# Nanobody recognition of an IPT/TIG domain-containing protein

The target is an IPT/TIG domain-containing protein from Streptomycetaceae, and the sequence used here may represent a single domain of it.

Target sequence: MPVPTVTSVVPSAGQPPSPVLIIGTNLADVAAVNFGGYPSTILQTDRVLGTWVYVVPPRYYGTVDVTAVNPSGTSAVTPRTRYTYVGGPVPGRPTVTSVTPNSGPASGGQTVVITGTGFVPGVTQVIFG

Starting nanobody (VHH) sequence: EVQLVESGGGVVQPGGSLRLSCVASRISLSDLIIAWYRQTPGNQRDWLATILRGGGTAYADSVKGRFTVSRDNAKNTVYLQMNSLRPEDTALYYCRDLFGDYWGQGTLVTVSS

Modelled complex:
């Protein structure tokens, strides 16, 4: 089977839960559609022509690359395959609403999800105390 | 069950304009995601433009700036306004209900002097 392509992300800006239509080729058998490497929720797939997949992006921030993955590979990244998270809080003092998990091994290495507002990509630092 | 009918195709000169219509029966178009595709002989149907339920639109690079998709809910119709037409735009044009996977029969656009 051919590798998927992504040619357009519609809309190219927004925030979950607003869905996004991914346009491309060879999308009928995709296993994942990733936003900045994080999986989206696939709502529906064009099983007939493989020209679209409809998804809900994961929660995140900034501008990310959108890729589609099938058993043969991962789609290429171009400027037209980007999605920008918008509608978040005005940059300023960030807030933290949850940390998941809220404990971990003393050695580190555990993935932690920090939920909150006001995070600025490339600027906001997270410090565990 | 959903039936889509395209119209508005014809013969135009290069640089000319046409407006295609896609009329739905048995369902409100405001509930659908509608896309336009075109097909030349021996080739797969190519995606051109999409209009989302909320009105968001997107276009293939080959038509961006020349084609505009729009919706008139009062007439239950989606339009494709095609400006600055080129000979390579000659094709059968289809509207498609993306989620229900229904197509019209197509309307022919010929761009020739």
């Amino acid at each position: 089977m051919p590798v998927p392509t992504v040619t357009s992300v519609v809309p190219s800006a927004g925030q979950p839960p607003s869905p996004v239509l991914i346009i491309g080729t060879n999308l009928a058998d995709v296993a994942a559609v990733n936003f900045g490497g994080y999986p989206s929720t696939i709502l529906q797939t064009d099983r007939v022509l493989g020209t679209w997949v409809y998804v809900v992006p994961p929660r995140y921030y900034g501008t990310v690359d959108v890729t589609a993955v099938n058993p043969s590979g991962t789609s290429a990244v171009t400027p037209r395959t980007r999605y920008t998270y918008v509608g978040g809080p005005v940059p300023g003092r960030p807030t933290v609403t949850s940390v998941t998990p809220n404990s971990g091994p003393a050695s580190g290495g555990q993935t932690v999800v920090i939920t909150g507002t006001g995070f600025v990509p490339g600027v906001t630092q997270v410090i565990f105390g | 069950e959903v039936q889509l009918v395209e119209s508005g195709g014809g013969v135009v000169q290069p640089g000319g304009s046409l407006r295609l219509s896609c009329v739905a029966s048995r369902i409100s178009l405001s509930d659908l995601i509608i896309a336009w595709y075109r097909q030349t002989p021996g080739n797969q149907r190519d995606w051109l433009a999409t209009i989302l339920r909320g009105g968001g639109t997107a276009y293939a690079d080959s038509v961006k700036g020349r084609f505009t998709v729009s919706r008139d809910n009062a007439k239950n119709t989606v339009y494709l306004q095609m400006n600055s037409l080129r000979p390579e735009d000659t094709a059968l044009y289809y509207c498609r209900d993306l989620f229900g996977d229904y197509w019209g029969q197509g309307t022919l656009v010929t761009v020739s002097s």

The site spans strands and loops. The target's strands present aliphatic Val10, Leu21 and Ile23, aromatic Trp52 and Tyr54, and polar Gln44. Its loops add Pro11, Val48, Leu49, Thr51 and the charged Asp46 and Arg80.

All structures, and all verdicts on whether a substitution helps, harms or preserves binding, are computed rather than measured. Each variant is made from, and compared with, the best design so far, called the incumbent.

## 1. p.Leu98Trp

Following p.Leu98Trp, the complex shows severely impaired predicted binding. Leu98, in the binder's CDR3 loop, rests against target Leu21 and Trp52, whereas the tryptophan variant cannot be placed reliably on the target. The indole is plausibly too bulky for this nonpolar patch. The starting design remains the incumbent.

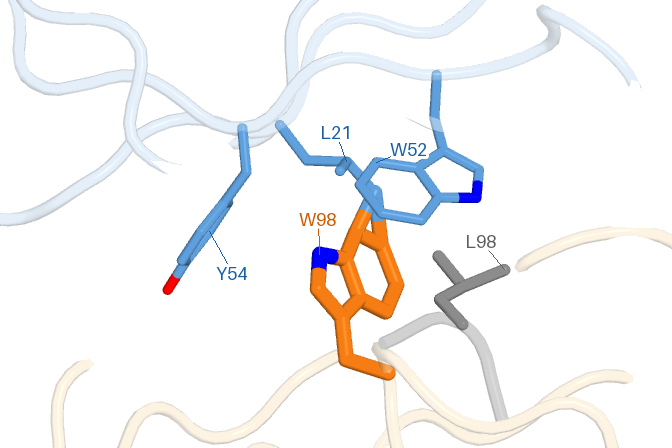
Binder p.Leu98Trp, with the old side chain in gray, the new one in orange, and target Leu21, Trp52 and Tyr54 in blue. Throughout, dashed lines are the polar contacts of just the one model drawn; only those that persist from model to model count as bonds in the text.

## 2. p.Thr50Ser + p.Ala58Trp + p.Phe99Ser

For p.Thr50Ser + p.Ala58Trp + p.Phe99Ser, the direction of predicted binding is downward. In the incumbent, CDR2 residues Thr50 and Ala58 meet target Leu21 and Val10, respectively. CDR3 Phe99 lies against target Gln44, Trp52 and Tyr54, with a backbone hydrogen bond to Gln44.

The variant docks differently: Ser50 contacts and hydrogen-bonds to target Tyr54, Trp58 meets target Leu43, and Ser99 only grazes target Leu21 and Ile23. Losing the phenyl ring may matter, but the three effects cannot be separated. None of the substitutions is kept.

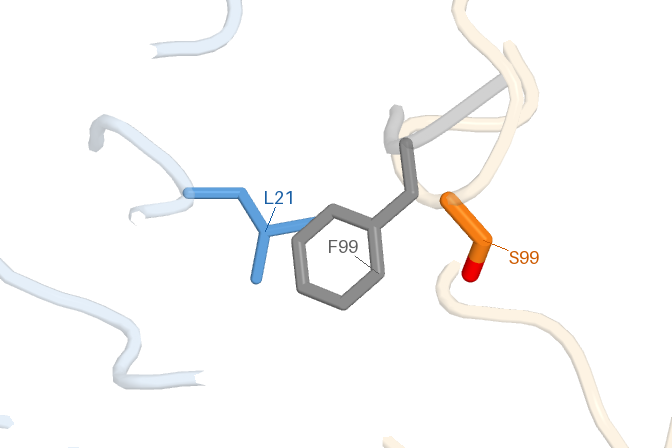
Binder p.Phe99Ser and target Leu21, with the old binder superimposed on the new pose.

## 3. p.Leu98Gly

With p.Leu98Gly, the computed binding outlook is strongly negative. Glycine removes the side chain that spans target Leu21 and Trp52, and no dependable binding mode emerges. Lost nonpolar contact and a looser CDR3 are both reasonable explanations. Leucine stays.

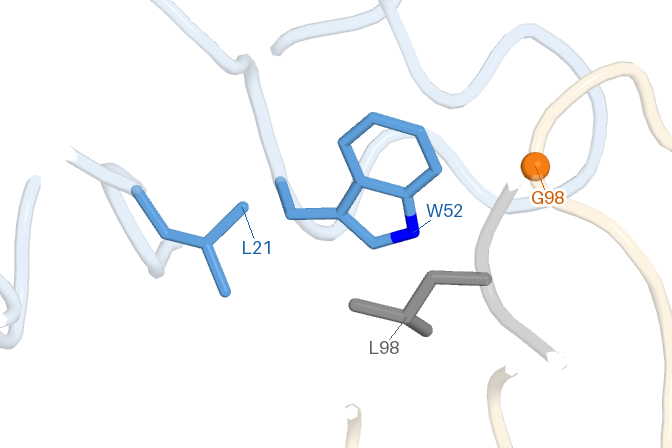
Binder p.Leu98Gly with target Leu21 and Trp52.

## 4. p.Leu52Ile

According to the model, p.Leu52Ile likely enhances binding. In CDR2, isoleucine retains leucine's contacts with target Val10 and Leu21 and adds Pro11, although binder Thr50 loses its contact with Leu21. Branching closer to the backbone may fit this nonpolar surface better. The variant becomes the incumbent.

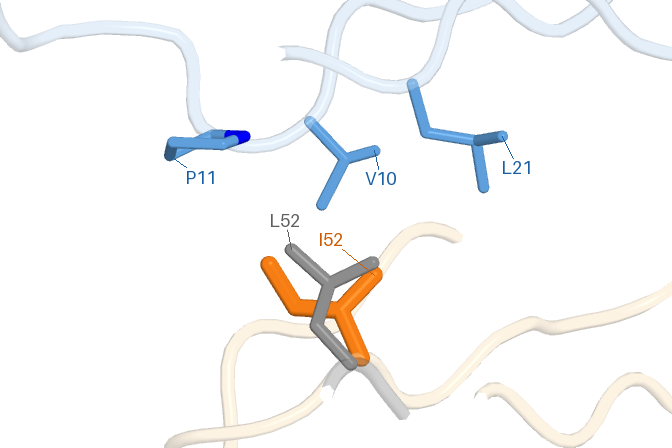
Binder p.Leu52Ile with target Val10, Pro11 and Leu21.

## 5. p.Arg96Tyr

Following p.Arg96Tyr, modelled binding is greatly impaired. Arg96 in CDR3 forms a salt bridge with target Asp46, which neutral tyrosine cannot reproduce. The variant has no well-defined placement, suggesting that the charge pair helps anchor the binder. The incumbent stands.

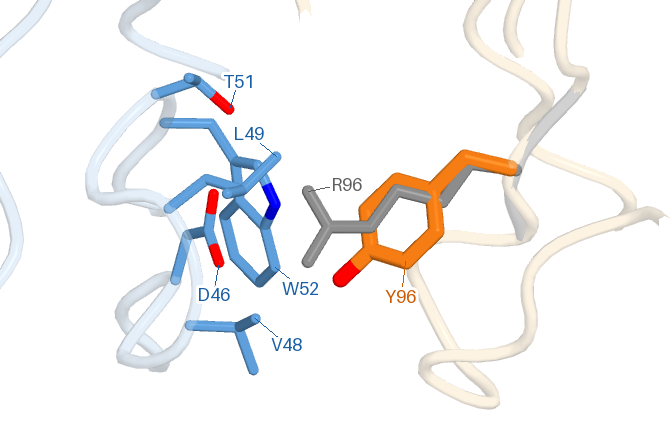
Binder p.Arg96Tyr, overlaid on the earlier design's pose, with target Asp46, Val48, Leu49, Thr51 and Trp52.

## 6. p.Thr57Trp + p.Leu98Val + p.Phe99Tyr

For p.Thr57Trp + p.Leu98Val + p.Phe99Tyr, predicted binding moves sharply downward. CDR2 Thr57 only brushes target Val10, while binder Leu98 and Phe99 together cover target Leu21, Gln44, Trp52 and Tyr54. The variant's orientation is too uncertain to assign new contacts. A shorter side chain at 98, an added hydroxyl at 99 or bulk at 57 could each contribute, and all are discarded.

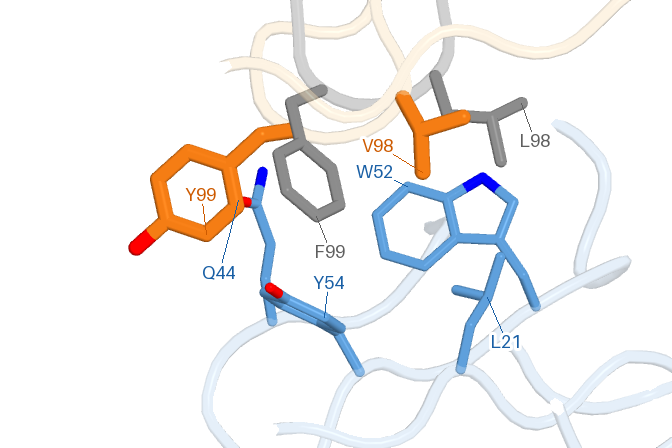
Binder p.Leu98Val + p.Phe99Tyr with target Leu21, Gln44, Trp52 and Tyr54.

## 7. p.Gly54Ser + p.Gly56Asp + p.Asp101Asn

With p.Gly54Ser + p.Gly56Asp + p.Asp101Asn, the predicted binding outlook is positive. In CDR2, position 54 has no persistent target contact before or after, and Asp56 skims target Val10 and Pro11 where glycine skims only Val10. In CDR3, Asn101 remains, like the aspartate, at the fringe of target Val48.

These contacts do not explain the gain, though replacing two glycines might stiffen CDR2. All three substitutions join Ile52 in the new incumbent.

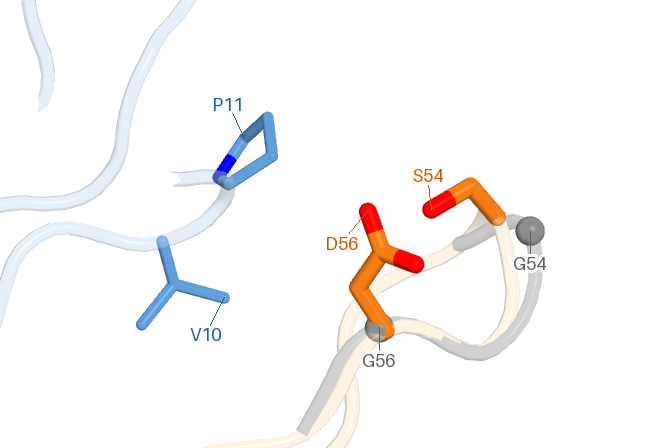
Binder p.Gly54Ser + p.Gly56Asp with target Val10 and Pro11.

## 8. p.Leu98Asp

The model indicates that p.Leu98Asp likely diminishes binding. Aspartate keeps the contact with target Trp52 but gives up Leu21. Binder Ile33, Tyr37 and Phe99 also lose packing against target Tyr54, Thr51 and Gln44, respectively, while binder Thr50 gains target Ile23. Aspartate's roughly leucine-like shape may preserve docking, but its charge probably suits the nonpolar patch poorly. It is not retained.

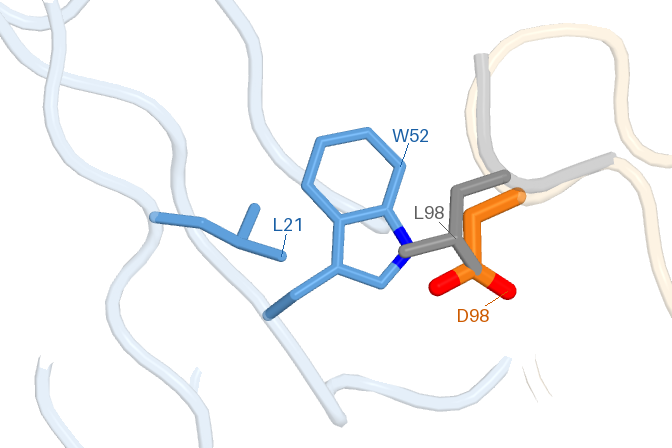
Binder p.Leu98Asp with target Leu21 and Trp52.

## 9. p.Phe99Asn

Following p.Phe99Asn, the complex shows weaker predicted binding. Asparagine preserves the backbone hydrogen bond to target Gln44 and adds another hydrogen bond to that residue, but the packing against target Gln44, Trp52 and Tyr54 disappears. The extra polar bond apparently cannot repay the loss of buried surface. The incumbent is unchanged.

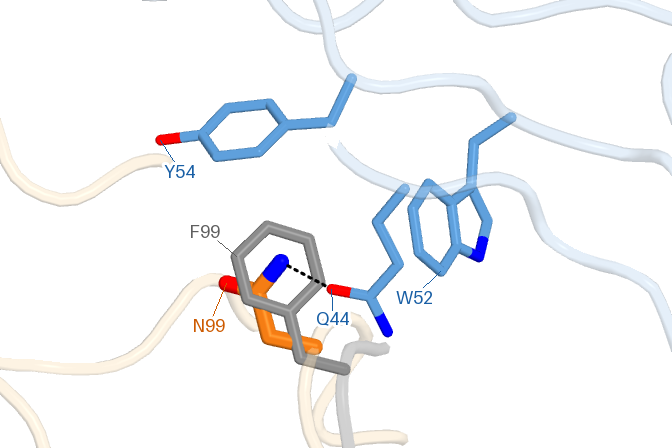
Binder p.Phe99Asn with target Gln44, Trp52 and Tyr54.

## 10. p.Ile52Ala + p.Asp56Asn + p.Arg96Lys

For p.Ile52Ala + p.Asp56Asn + p.Arg96Lys, the direction of computed binding is steeply downward. Alanine loses isoleucine's hold on target Val10 and Pro11, while binder position 56 stays marginal. Lysine, although positive, fails to maintain the salt bridge to target Asp46, and binder Phe99 loses its backbone hydrogen bond to target Gln44.

Arginine's reach and forked guanidinium group may matter beyond its charge, but the simultaneous truncation at 52 prevents firm attribution. The variant is set aside.

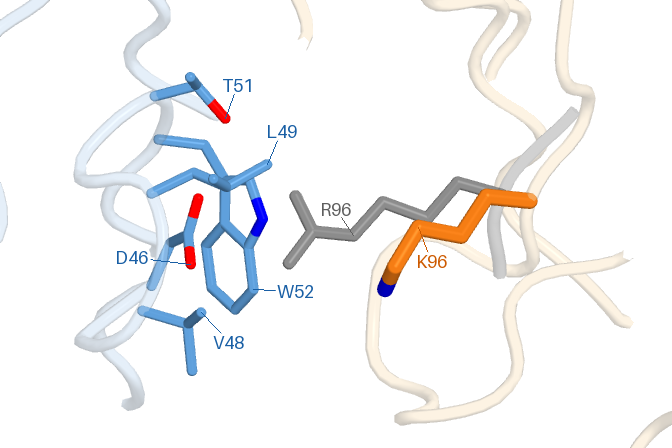
Binder p.Arg96Lys with target Asp46, Val48, Leu49, Thr51 and Trp52.

## 11. p.Asp56Val + p.Thr57Pro + p.Leu98Asn

With p.Asp56Val + p.Thr57Pro + p.Leu98Asn, the modelled binding outlook is strongly negative. Binder Asp56 and Thr57 make only glancing contacts around target Val10, whereas Leu98 sits against target Leu21 and Trp52. No reliable complex is obtained for the variant. A polar amide at 98 could be responsible, as could distortion of CDR2 by proline or valine. Nothing is carried forward.

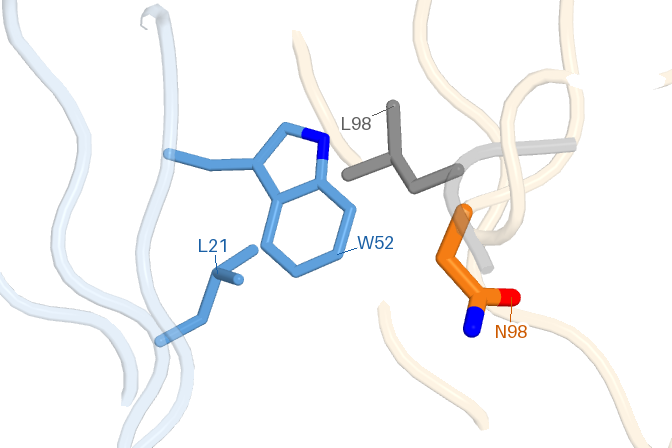
Binder p.Leu98Asn, overlaid on the earlier design's pose, with target Leu21 and Trp52.

## 12. p.Arg96Trp

According to the model, p.Arg96Trp likely diminishes binding greatly. Tryptophan exchanges the salt bridge with target Asp46 for packing against target Leu49, and the backbone hydrogen bond between binder Phe99 and target Gln44 is lost. Nonpolar contact seems a poor replacement for a charge pair that may also position the rest of CDR3. Arginine stays.

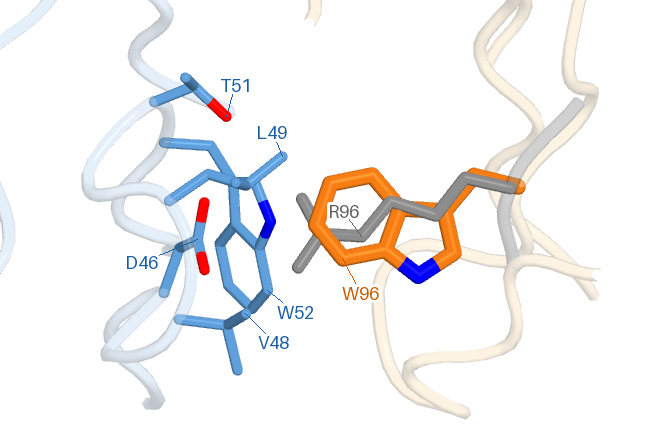
Binder p.Arg96Trp with target Asp46, Val48, Leu49, Thr51 and Trp52.

## 13. p.Ile33Phe

Following p.Ile33Phe, predicted binding is essentially unchanged. In CDR1, phenylalanine keeps isoleucine's contact with target Tyr54 and also reaches target Leu21. However, binder Leu98 loses Leu21, and binder Phe99 no longer packs against target Gln44. The larger ring appears to redistribute contact without net benefit, and the incumbent keeps Ile33.

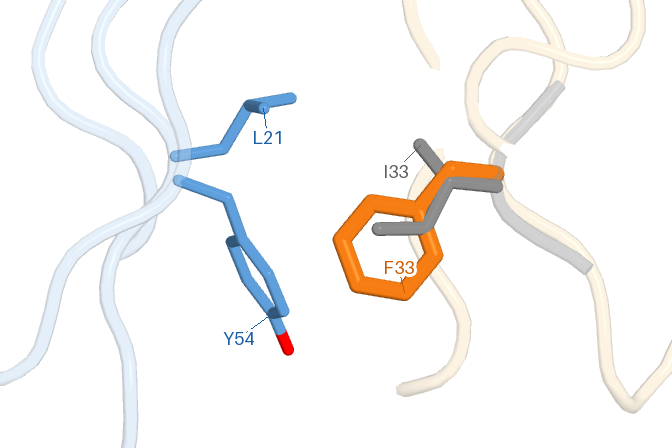
Binder p.Ile33Phe with target Leu21 and Tyr54.

## 14. p.Phe99Trp

For p.Phe99Trp, expected binding moves downward. Tryptophan retains the backbone hydrogen bond and the packing against target Gln44 and Tyr54, but trades target Trp52 for Leu43. Binder Arg53 gains a hydrogen bond to target Tyr54. The indole may be too large to settle against both target aromatics, and it is not adopted.

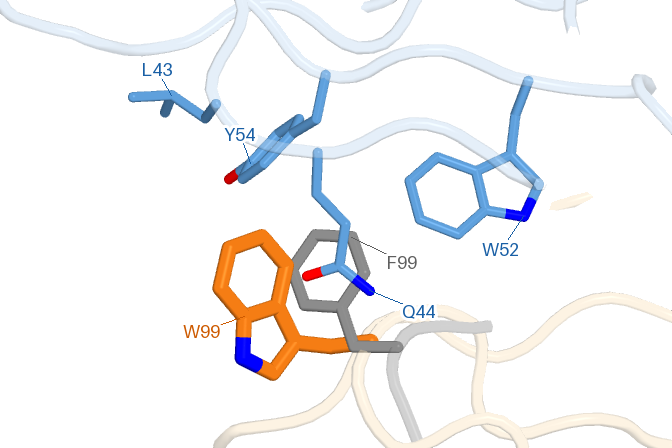
Binder p.Phe99Trp with target Leu43, Gln44, Trp52 and Tyr54.

## 15. p.Phe99Leu

With p.Phe99Leu, the computed binding outlook is positive. Like phenylalanine, leucine lies against target Gln44, Trp52 and Tyr54 and keeps the backbone hydrogen bond to Gln44. The unchanged partners leave the gain unexplained, although a smaller, more adaptable nonpolar side chain may fit with less strain. This variant becomes the incumbent.

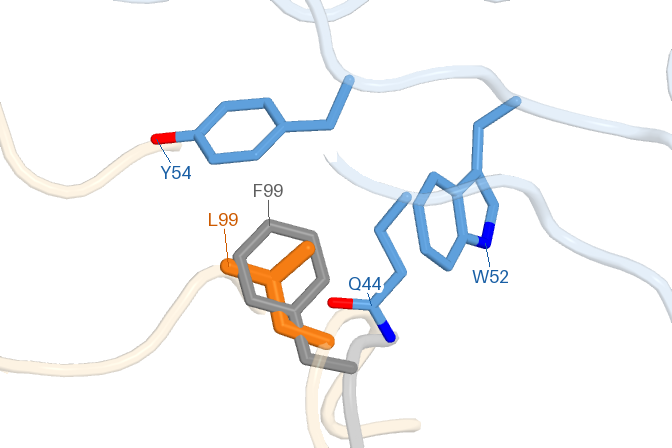
Binder p.Phe99Leu with target Gln44, Trp52 and Tyr54.

## The resulting design and the target's preferences

The best design overall carries p.Leu52Ile + p.Gly54Ser + p.Gly56Asp + p.Phe99Leu + p.Asp101Asn. Its predicted binding is far better than that of the starting nanobody, and its interface is modelled with confidence.

Final sequence: EVQLVESGGGVVQPGGSLRLSCVASRISLSDLIIAWYRQTPGNQRDWLATIIRSGDTAYADSVKGRFTVSRDNAKNTVYLQMNSLRPEDTALYYCRDLLGNYWGQGTLVTVSS

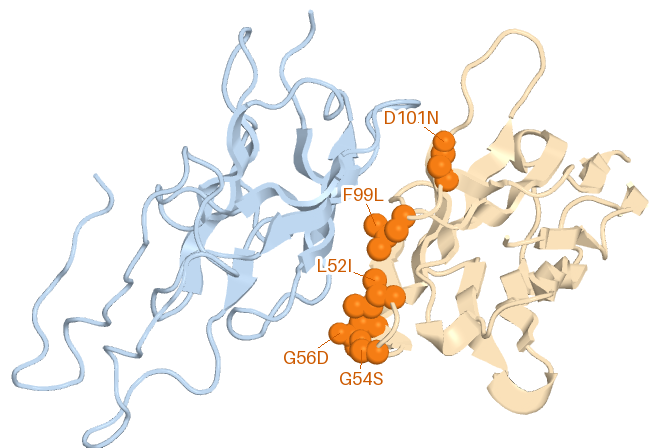
The final complex, with the target in pale blue, the binder in pale orange and side chains that differ from the start as orange spheres.

The predictions favor a CDR3 that combines a salt bridge with medium-sized nonpolar side chains: Arg96 opposite target Asp46, Leu98 on target Leu21 and Trp52, and Leu99 against target Gln44, Trp52 and Tyr54, with its backbone hydrogen bond intact. In CDR2 they favor Ile52 against target Val10 and Pro11, while CDR1 position 33 accepts isoleucine or phenylalanine beside target Tyr54. The binder's peripheral Ser54, Asp56 and Asn101 are supported only as a group.

The nanobody framework completes the interface, with Tyr37 on target Leu49 and Thr51, Trp47 on target Ile23, and Trp103 on target Leu49. Binder Asp61 pairs with target Arg80, which also lies near the like-charged binder Lys64. No variant tests these positions.

The predictions argue against replacing binder Arg96, against glycine, tryptophan or aspartate at 98, and against a small polar residue or tryptophan at 99. At these last two positions, they favor moderate nonpolar size over added bulk or polarity.